Interviewer: The target is the PBCV-specific basic adaptor domain-containing protein: MGQRIGKEKIDREEGYLYFVGKDGYVWAAPMKHKTGGRKKKVGNEKIMKERGYMYYLDKGGYVAKAKMKNA

The starting nanobody is: QVQLVETGGGLVQPGGSLRLSCTASGYSINDYDMNWVRQAPGKGLEWLSGIKSGGGRTYYVDSVKGRFTISRDNAKNTLYLQMNSLQPDDTAVYFCARLQIFLDGSGSLAYWGQGTQVTVSS

A model of the two together, with the target as the first chain:
Amino acid sequence: MGQRIGKEKIDREEGYLYFVGKDGYVWAAPMKHKTGGRKKKVGNEKIMKERGYMYYLDKGGYVAKAKMKNA
Amino acid sequence: QVQLVETGGGLVQPGGSLRLSCTASGYSINDYDMNWVRQAPGKGLEWLSGIKSGGGRTYYVDSVKGRFTISRDNAKNTLYLQMNSLQPDDTAVYFCARLQIFLDGSGSLAYWGQGTQVTVSS
Repeated sequence: MGQRIGKEKIDREEGYLYFVGKDGYVWAAPMKHKTGGRKKKVGNEKIMKERGYMYYLDKGGYVAKAKMKNA
Repeated sequence: QVQLVETGGGLVQPGGSLRLSCTASGYSINDYDMNWVRQAPGKGLEWLSGIKSGGGRTYYVDSVKGRFTISRDNAKNTLYLQMNSLQPDDTAVYFCARLQIFLDGSGSLAYWGQGTQVTVSS
């Protein structure tokens, strides 16, 4: 899908969705079925985001990016 | 553990139809905005369609309006993409995904499946 660009490894915790926020940090948001969880910043690496790219935490726990066609 | 599994891809002739399915496990498909995106070989990701959480409001990129229909079956925990009038330019790997596009023109991808291949060729 894309290219790994992050150097920080982030381990996923069950019941959370992981994403790169507006601020360039990785966040974890609790899924609706998870009781007692709250949205939290889990990454210390700030990703400098570029227009026209999609950012995500890959299966290995590193931030990656993929170019968007219709941006 | 959350998983999204896309199925229903295949080889079709121009003008043909396919219905893609995306079955979720580990969460309810109705709790989040869900989307279909595609990626042709060597190309970037293209957003195609979305459906809002909890409701039936749907959105499409202009190039697929009238040909593609997104829908959701909560009892089966499954998202669908009905694709009609397929053309060679629709050839791609199709993913269901949870994503967000920000005002700065970048996006964030939270979950996606492994994708299903759609090939439109005579």

Designer: All structures and binding effects here are computed estimates, which experiments would have to confirm.

Interviewer: Numbering sequentially along each chain, what does the binder's Asp31→Trp do? This CDR1 aspartate rests against target Lys32.

Designer: Predicted binding is essentially unchanged, so the starting design remains the current lead. Tryptophan touches target Met31, Lys32 and His33, and its backbone hydrogen-bonds to Lys32, but the added contact brings no evident benefit.

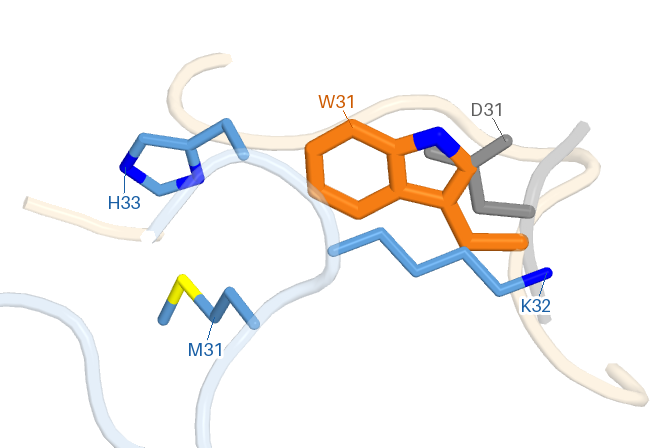
Asp31→Trp beside target Met31, Lys32 and His33, with the old side chain gray, the new one orange and target residues blue. The close-ups each come from a single predicted structure, whose polar contacts are dashed; a bond that most other predictions lack is treated as absent in the text.

Interviewer: And Asp104→Ala in CDR3, where aspartate forms a salt bridge with target Lys49?

Designer: Computed binding goes down. Alanine only grazes target Arg51, and binder Ser106 loses its contacts with target Lys49 and Tyr55. Binder Trp112 gains a backbone hydrogen bond to target Lys59, but the charge pair probably matters more by anchoring the loop.

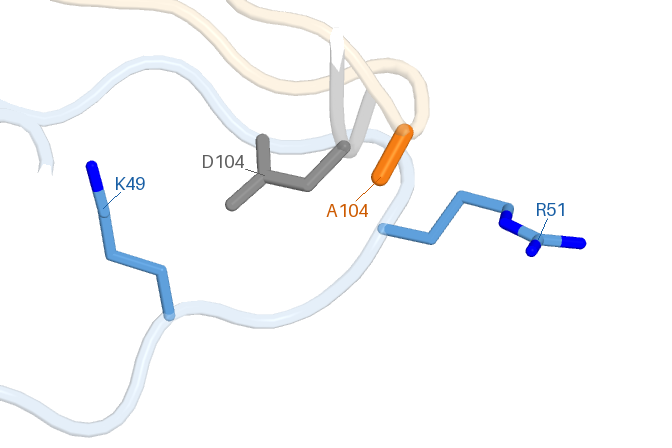
Asp104→Ala with target Lys49 and Arg51.

Interviewer: Tyr32 in CDR1 contacts target Leu17 and hydrogen-bonds to the backbone of target Lys32. What about Tyr32→Val?

Designer: Predicted binding stays about level, and the change is not kept. Valine makes no lasting contact, while binder Ala110 picks up target Leu17, which may compensate.

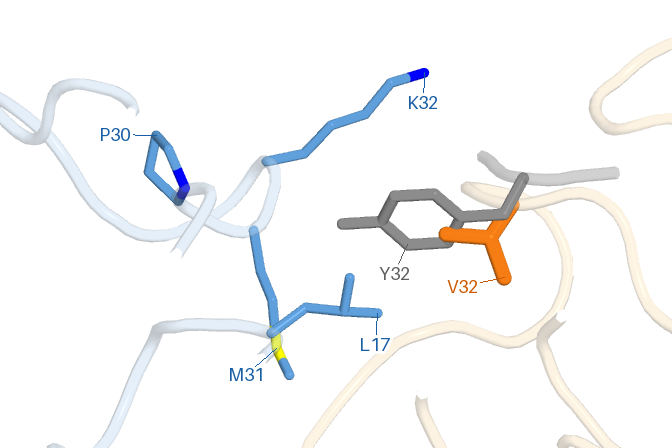
Tyr32→Val near target Leu17, Pro30, Met31 and Lys32.

Interviewer: How does Gly107→Ala fare? This CDR3 glycine makes backbone hydrogen bonds with target strand residues Tyr53 and Tyr55.

Designer: It gives a poorer predicted binder. Alanine touches target Met54 and keeps the Tyr55 bond, but loses the one to Tyr53. The loop's polar links to target Lys49 and Gly52 also disappear, suggesting that even a methyl group disturbs the close backbone fit.

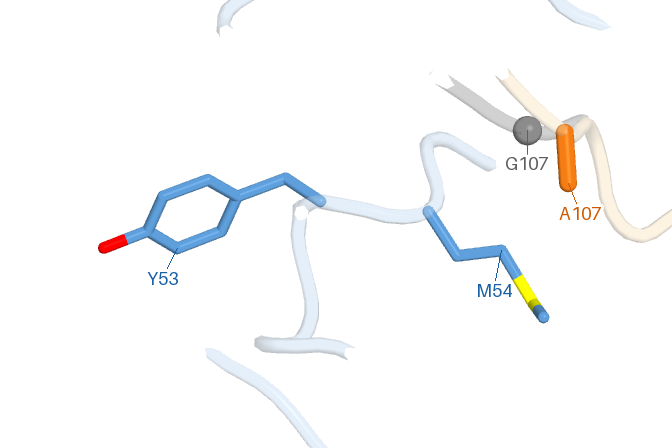
Gly107→Ala with target Tyr53 and Met54.

Interviewer: What happens with Ile101→Phe in CDR3, where isoleucine just brushes target Met54 and Met68?

Designer: Predicted binding is stronger, and this variant becomes the current lead. Phenylalanine settles against both methionines. Its longer reach probably helps, and flexible, sulfur-containing side chains suit an aromatic ring.

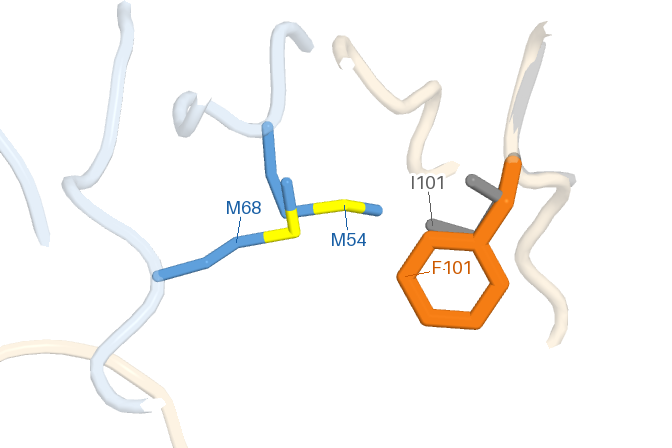
Ile101→Phe beside target Met54 and Met68.

Interviewer: Arg98 in CDR3 lies against target Leu17. What does Arg98→Trp do?

Designer: Computed binding hardly moves, so the current lead stands. Tryptophan keeps the Leu17 contact, and binder Tyr27 and Tyr32 now meet target Met31, without any clear gain.

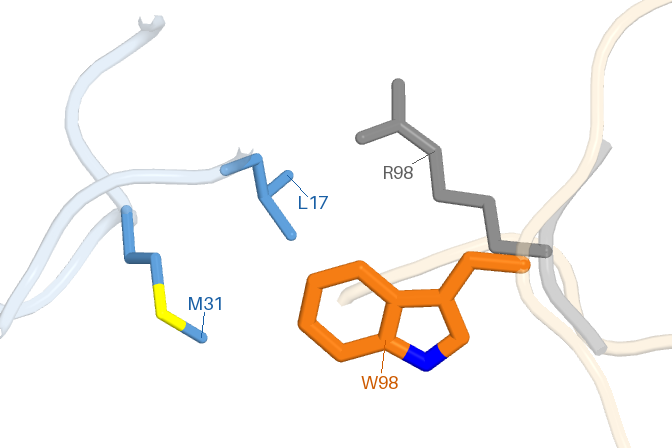
Arg98→Trp with target Leu17 and Met31.

Interviewer: And Leu99→Phe, at the neighbouring position, where leucine contacts target Met54?

Designer: That variant is predicted to bind more weakly. The new ring touches target Met54 and Met68, and binder Trp112 reaches target Asp58. However, binder Phe101 loses Met54, and binder Ser106 no longer rests against target Lys49. The two phenylalanines may compete for one patch.

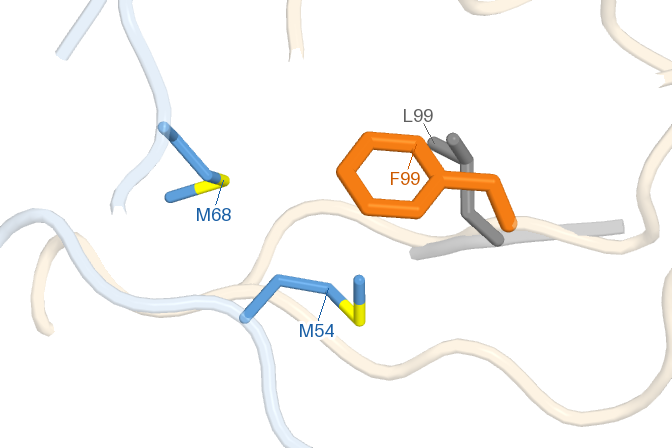
Leu99→Phe beside target Met54 and Met68.

Interviewer: Ser108 in CDR3 hydrogen-bonds to the backbone of target Val20. How about Ser108→His?

Designer: Predicted binding is greatly reduced. No reliable bound arrangement emerges, so new contacts cannot be described. Histidine may be too large for a spot that accommodates a small hydroxyl.

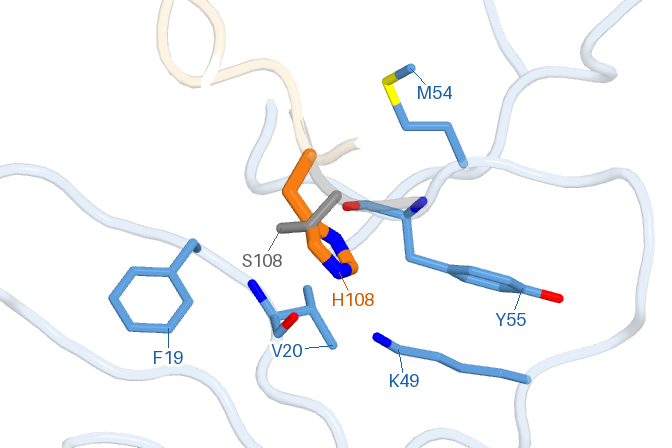
Ser108→His among target Phe19, Val20, Lys49, Met54 and Tyr55.

Interviewer: What comes of Gln100→Phe in CDR3, where glutamine only skims target Met54?

Designer: Computed binding goes up, and Phe100 joins Phe101 in the current lead. The new ring lies against target Phe19, on a strand. That aromatic pairing probably buries enough nonpolar surface to outweigh the lost packing between binder Ser106 and target Lys49.

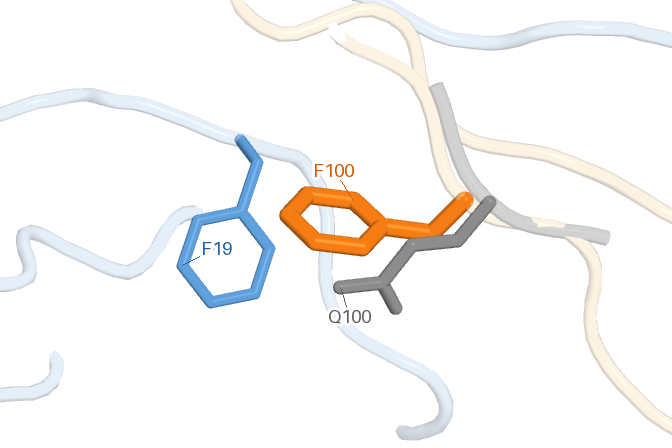
Gln100→Phe with target Phe19.

Interviewer: Gly105 in CDR3 shares a backbone hydrogen bond with Gly52 in a target loop. What does Gly105→Met do?

Designer: It makes a much poorer predicted binder. Methionine touches target Arg51, but the backbone bond is gone. Glycine probably permits a turn that is harder to make with a bulky side chain.

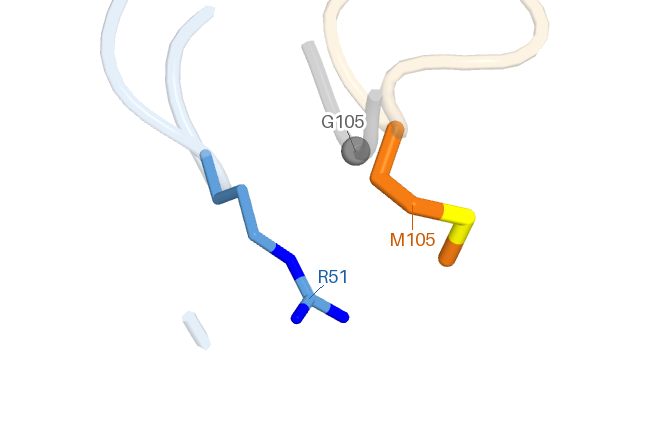
Gly105→Met beside target Arg51.

Interviewer: And Ser53→Gly in CDR2, where serine has no stable contact with the target?

Designer: Predicted binding is about the same, and the current lead is retained. Glycine makes no stable contact either, as expected for a position away from the interface.

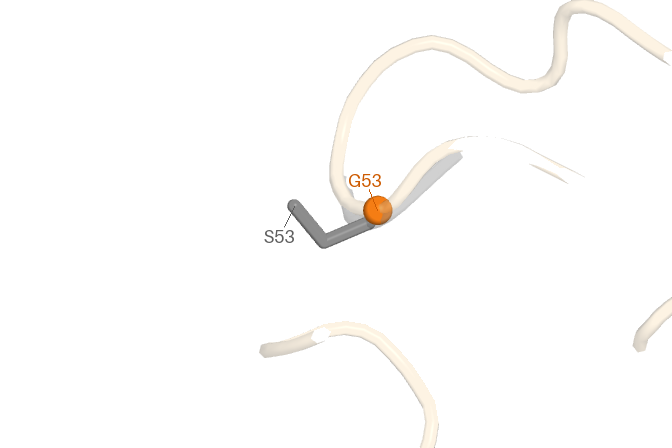
Ser53→Gly, with no target residue close enough to draw.

Interviewer: How about Ser28→Leu and Tyr32→Met in CDR1, with Phe101→Ile and Phe102→Ile in CDR3? Beforehand, Ser28 grazes target His33, Tyr32 bonds to the target's Lys32 backbone, Phe101 contacts target Met54 and Met68, and Phe102 covers target Gly21 and Lys22.

Designer: Computed binding goes down sharply. Leu28 and Ile101 have no steady partners, Met32 meets target Leu17 and Met31, and Ile102 keeps only Lys22. Losing both rings is a plausible cause, although this variant cannot separate the changes.

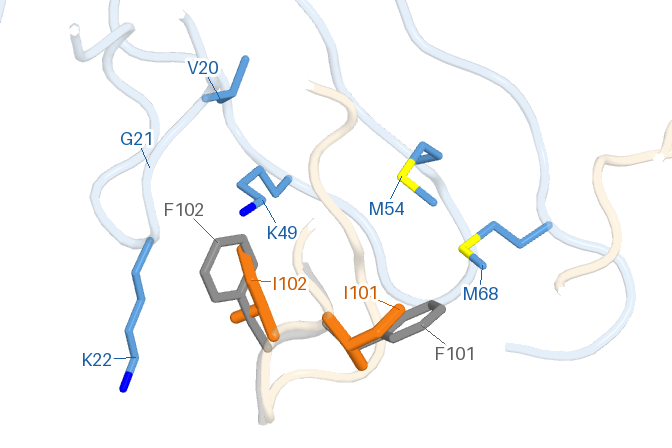
Phe101→Ile and Phe102→Ile near target Gly21, Lys22, Met54 and Met68.

Interviewer: What about Ser108→Asp, at the serine bonded to the backbone of target Val20?

Designer: Predicted binding is far weaker, with no dependable placement on the target. Burying a charge beside the backbone could be costly. Since histidine also fares badly, the shared problem is more likely the loss of a small, well-fitted hydroxyl.

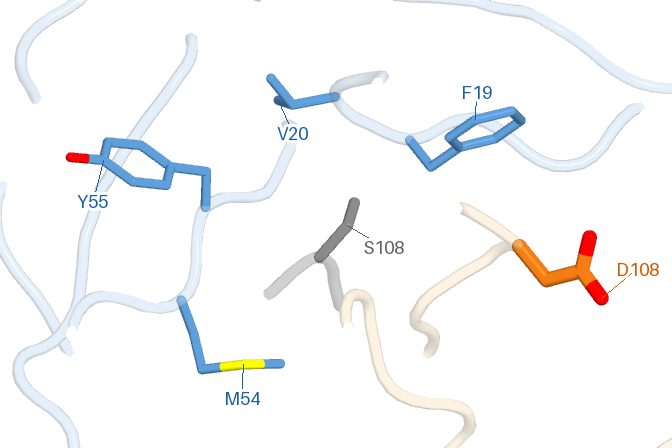
Ser108→Asp laid onto the earlier design's pose, with target Phe19, Val20, Met54 and Tyr55.

Interviewer: Take Tyr27→Pro and Asn30→Ser in CDR1, Ser53→Gly in CDR2 and Leu109→Ile in CDR3. Of the old residues, only Leu109 has steady contacts, touching target Met1, Met54 and Tyr56 and pairing with the backbone of target Tyr55. What happens?

Designer: This variant is predicted to bind more tightly, and all four changes enter the current lead. Pro27 meets target Met31 and His33, while Ser30 and Gly53 stay unengaged. Ile109 keeps the leucine's contacts except Met1. Binder Leu45 loses target Met1 and Met54, and binder Ser106 loses target Tyr55. The proline's packing may contribute, but no single change can be credited.

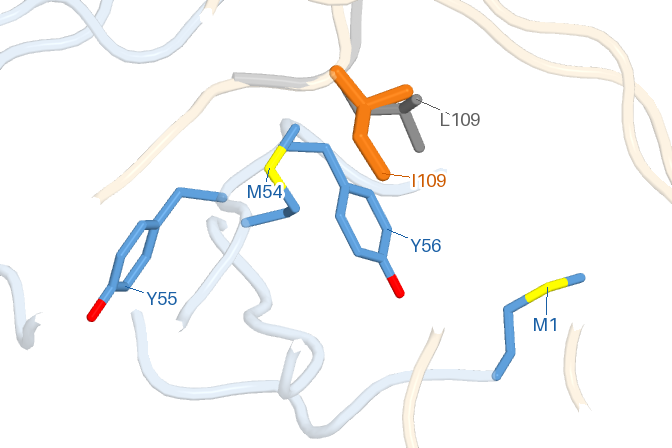
Leu109→Ile with target Met1, Met54, Tyr55 and Tyr56.

Interviewer: Ser106 in CDR3 now rests against target Lys49 and hydrogen-bonds to it. How does Ser106→Glu fare?

Designer: Predicted binding is severely reduced. Glutamate contacts Lys49 and forms a salt bridge, but binder Asp104 loses its own bridge to that lysine. The second acid seems to displace the first, and their like charges may strain the loop.

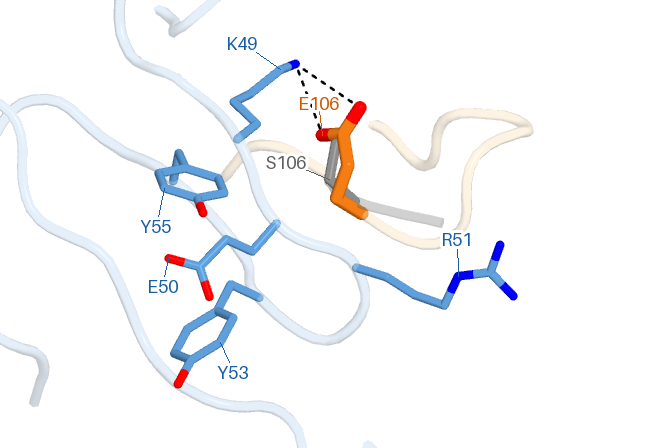
Ser106→Glu near target Lys49, Glu50, Arg51, Tyr53 and Tyr55.

Interviewer: And Phe102→Leu, where the CDR3 ring covers target Gly21 and Lys22?

Designer: The result is a far poorer predicted binder. Leucine retains Lys22 but loses Gly21, and a new contact between binder Tyr111 and target Leu17 does not make up for it. Glycine leaves the target strand exposed, and a flat ring probably lies on it better than a branched side chain.

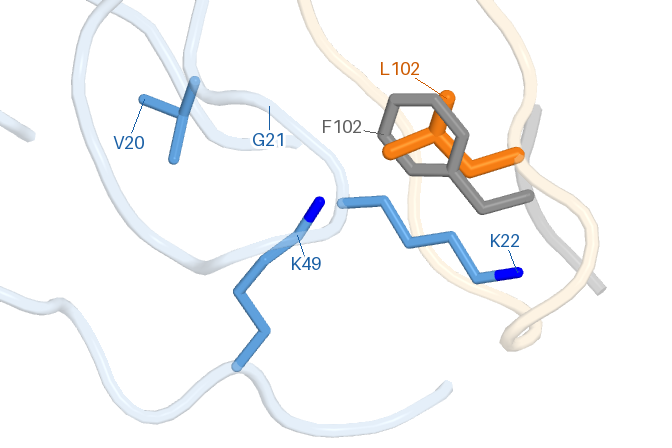
Phe102→Leu with target Val20, Gly21, Lys22 and Lys49.

Interviewer: What of Asp104→Val, Gly105→Leu, Ser108→Tyr and Tyr111→Ile together in CDR3? On the target, the old residues respectively bridge to Lys49, bond to Gly52, bond to the Val20 and Tyr55 backbones, and brush Leu17.

Designer: Computed binding goes down steeply, and the binder shifts position. Val104 has no stable partner, Leu105 makes only glancing contacts, Tyr108 meets target Phe19, and Ile111 rests on target Leu17. Binder Phe100 loses Phe19, and binder Ser106 loses its hydrogen bond to target Lys49. The new packing apparently cannot replace the polar network, though the individual effects are unresolved.

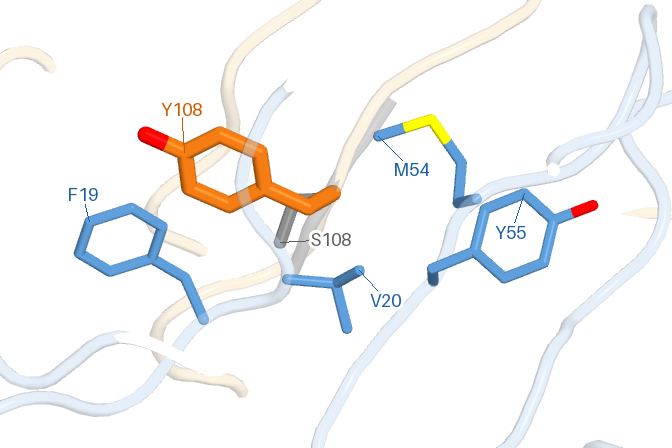
Ser108→Tyr among target Phe19, Val20, Met54 and Tyr55.

Interviewer: How about Phe100→Tyr, Phe102→Leu, Asp104→Gly and Gly105→Leu in the same loop? The rings cover target Phe19, Gly21 and Lys22, while the aspartate and glycine hold target Lys49 and Gly52.

Designer: That combination is predicted to bind much more weakly. Tyr100 keeps Phe19, Leu102 keeps only Lys22, and Gly104 loses the salt bridge. Leu105 preserves the Gly52 bond and touches target Arg51. Binder Phe101 also loses target Met54, and binder Ser106 and Ser108 lose their bonds to target Lys49 and Tyr55, respectively. Phe102→Leu is very costly alone, so it probably contributes, but the tyrosine's effect is unknown.

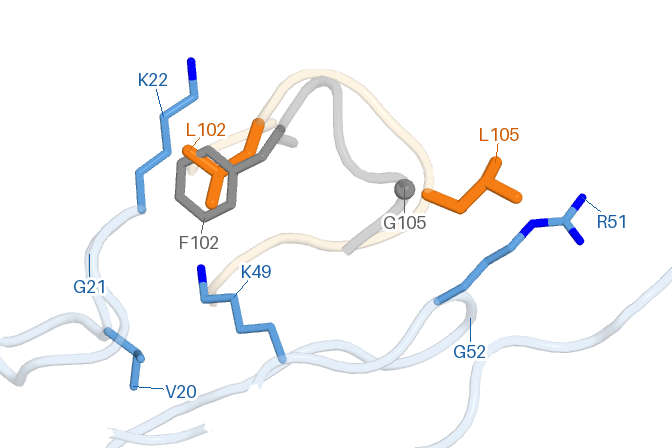
Phe102→Leu and Gly105→Leu near target Gly21, Lys22, Arg51 and Gly52.

Interviewer: Which design comes out best overall?

Designer: The one carrying Tyr27→Pro, Asn30→Ser, Ser53→Gly, Gln100→Phe, Ile101→Phe and Leu109→Ile. Its predicted binding is much stronger than the starting design's, and its interface is modelled with confidence.

Its sequence is: QVQLVETGGGLVQPGGSLRLSCTASGPSISDYDMNWVRQAPGKGLEWLSGIKGGGGRTYYVDSVKGRFTISRDNAKNTLYLQMNSLQPDDTAVYFCARLFFFLDGSGSIAYWGQGTQVTVSS

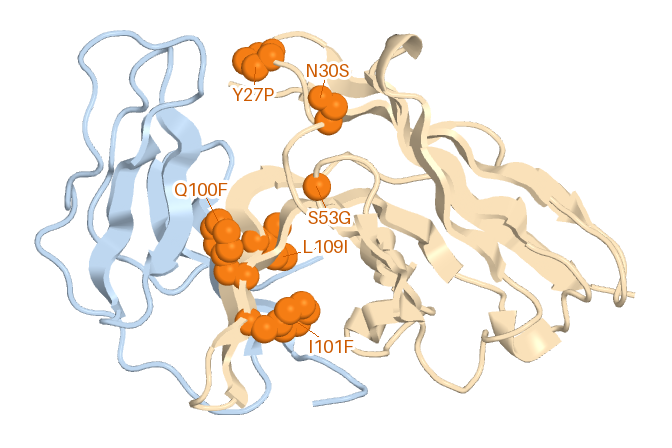
The whole final complex, with the target pale blue, the binder pale orange and the side chains that differ from the start as orange spheres.

Interviewer: So what does this target want from a binder?

Designer: The predictions favor a CDR3 that pairs its backbone with target Gly52, Tyr53 and Tyr55. That stretch does best with glycines at 105 and 107, a small serine at 108 bonding to the target backbone, and Asp104 and neutral Ser106 holding target Lys49.

Around it, they favor aromatic rings: Phe100 on target Phe19, Phe101 on target Met54, and Phe102 over target Gly21 and Lys22. Aliphatic Leu99 and Ile109 add packing on Met54. At the edges, binder Pro27 meets target Met31 and His33, while framework Leu45 pairs with the backbone of target Lys67 and Lys69, though neither is tested alone.

The predictions argue against enlarging the small CDR3 residues, removing the acid at 104 or adding one at 106, placing a competing ring at 99, or trading the ring at 102 for a branched side chain. Extra contact seems to help predicted binding only when the loop's backbone pairing and salt bridge survive.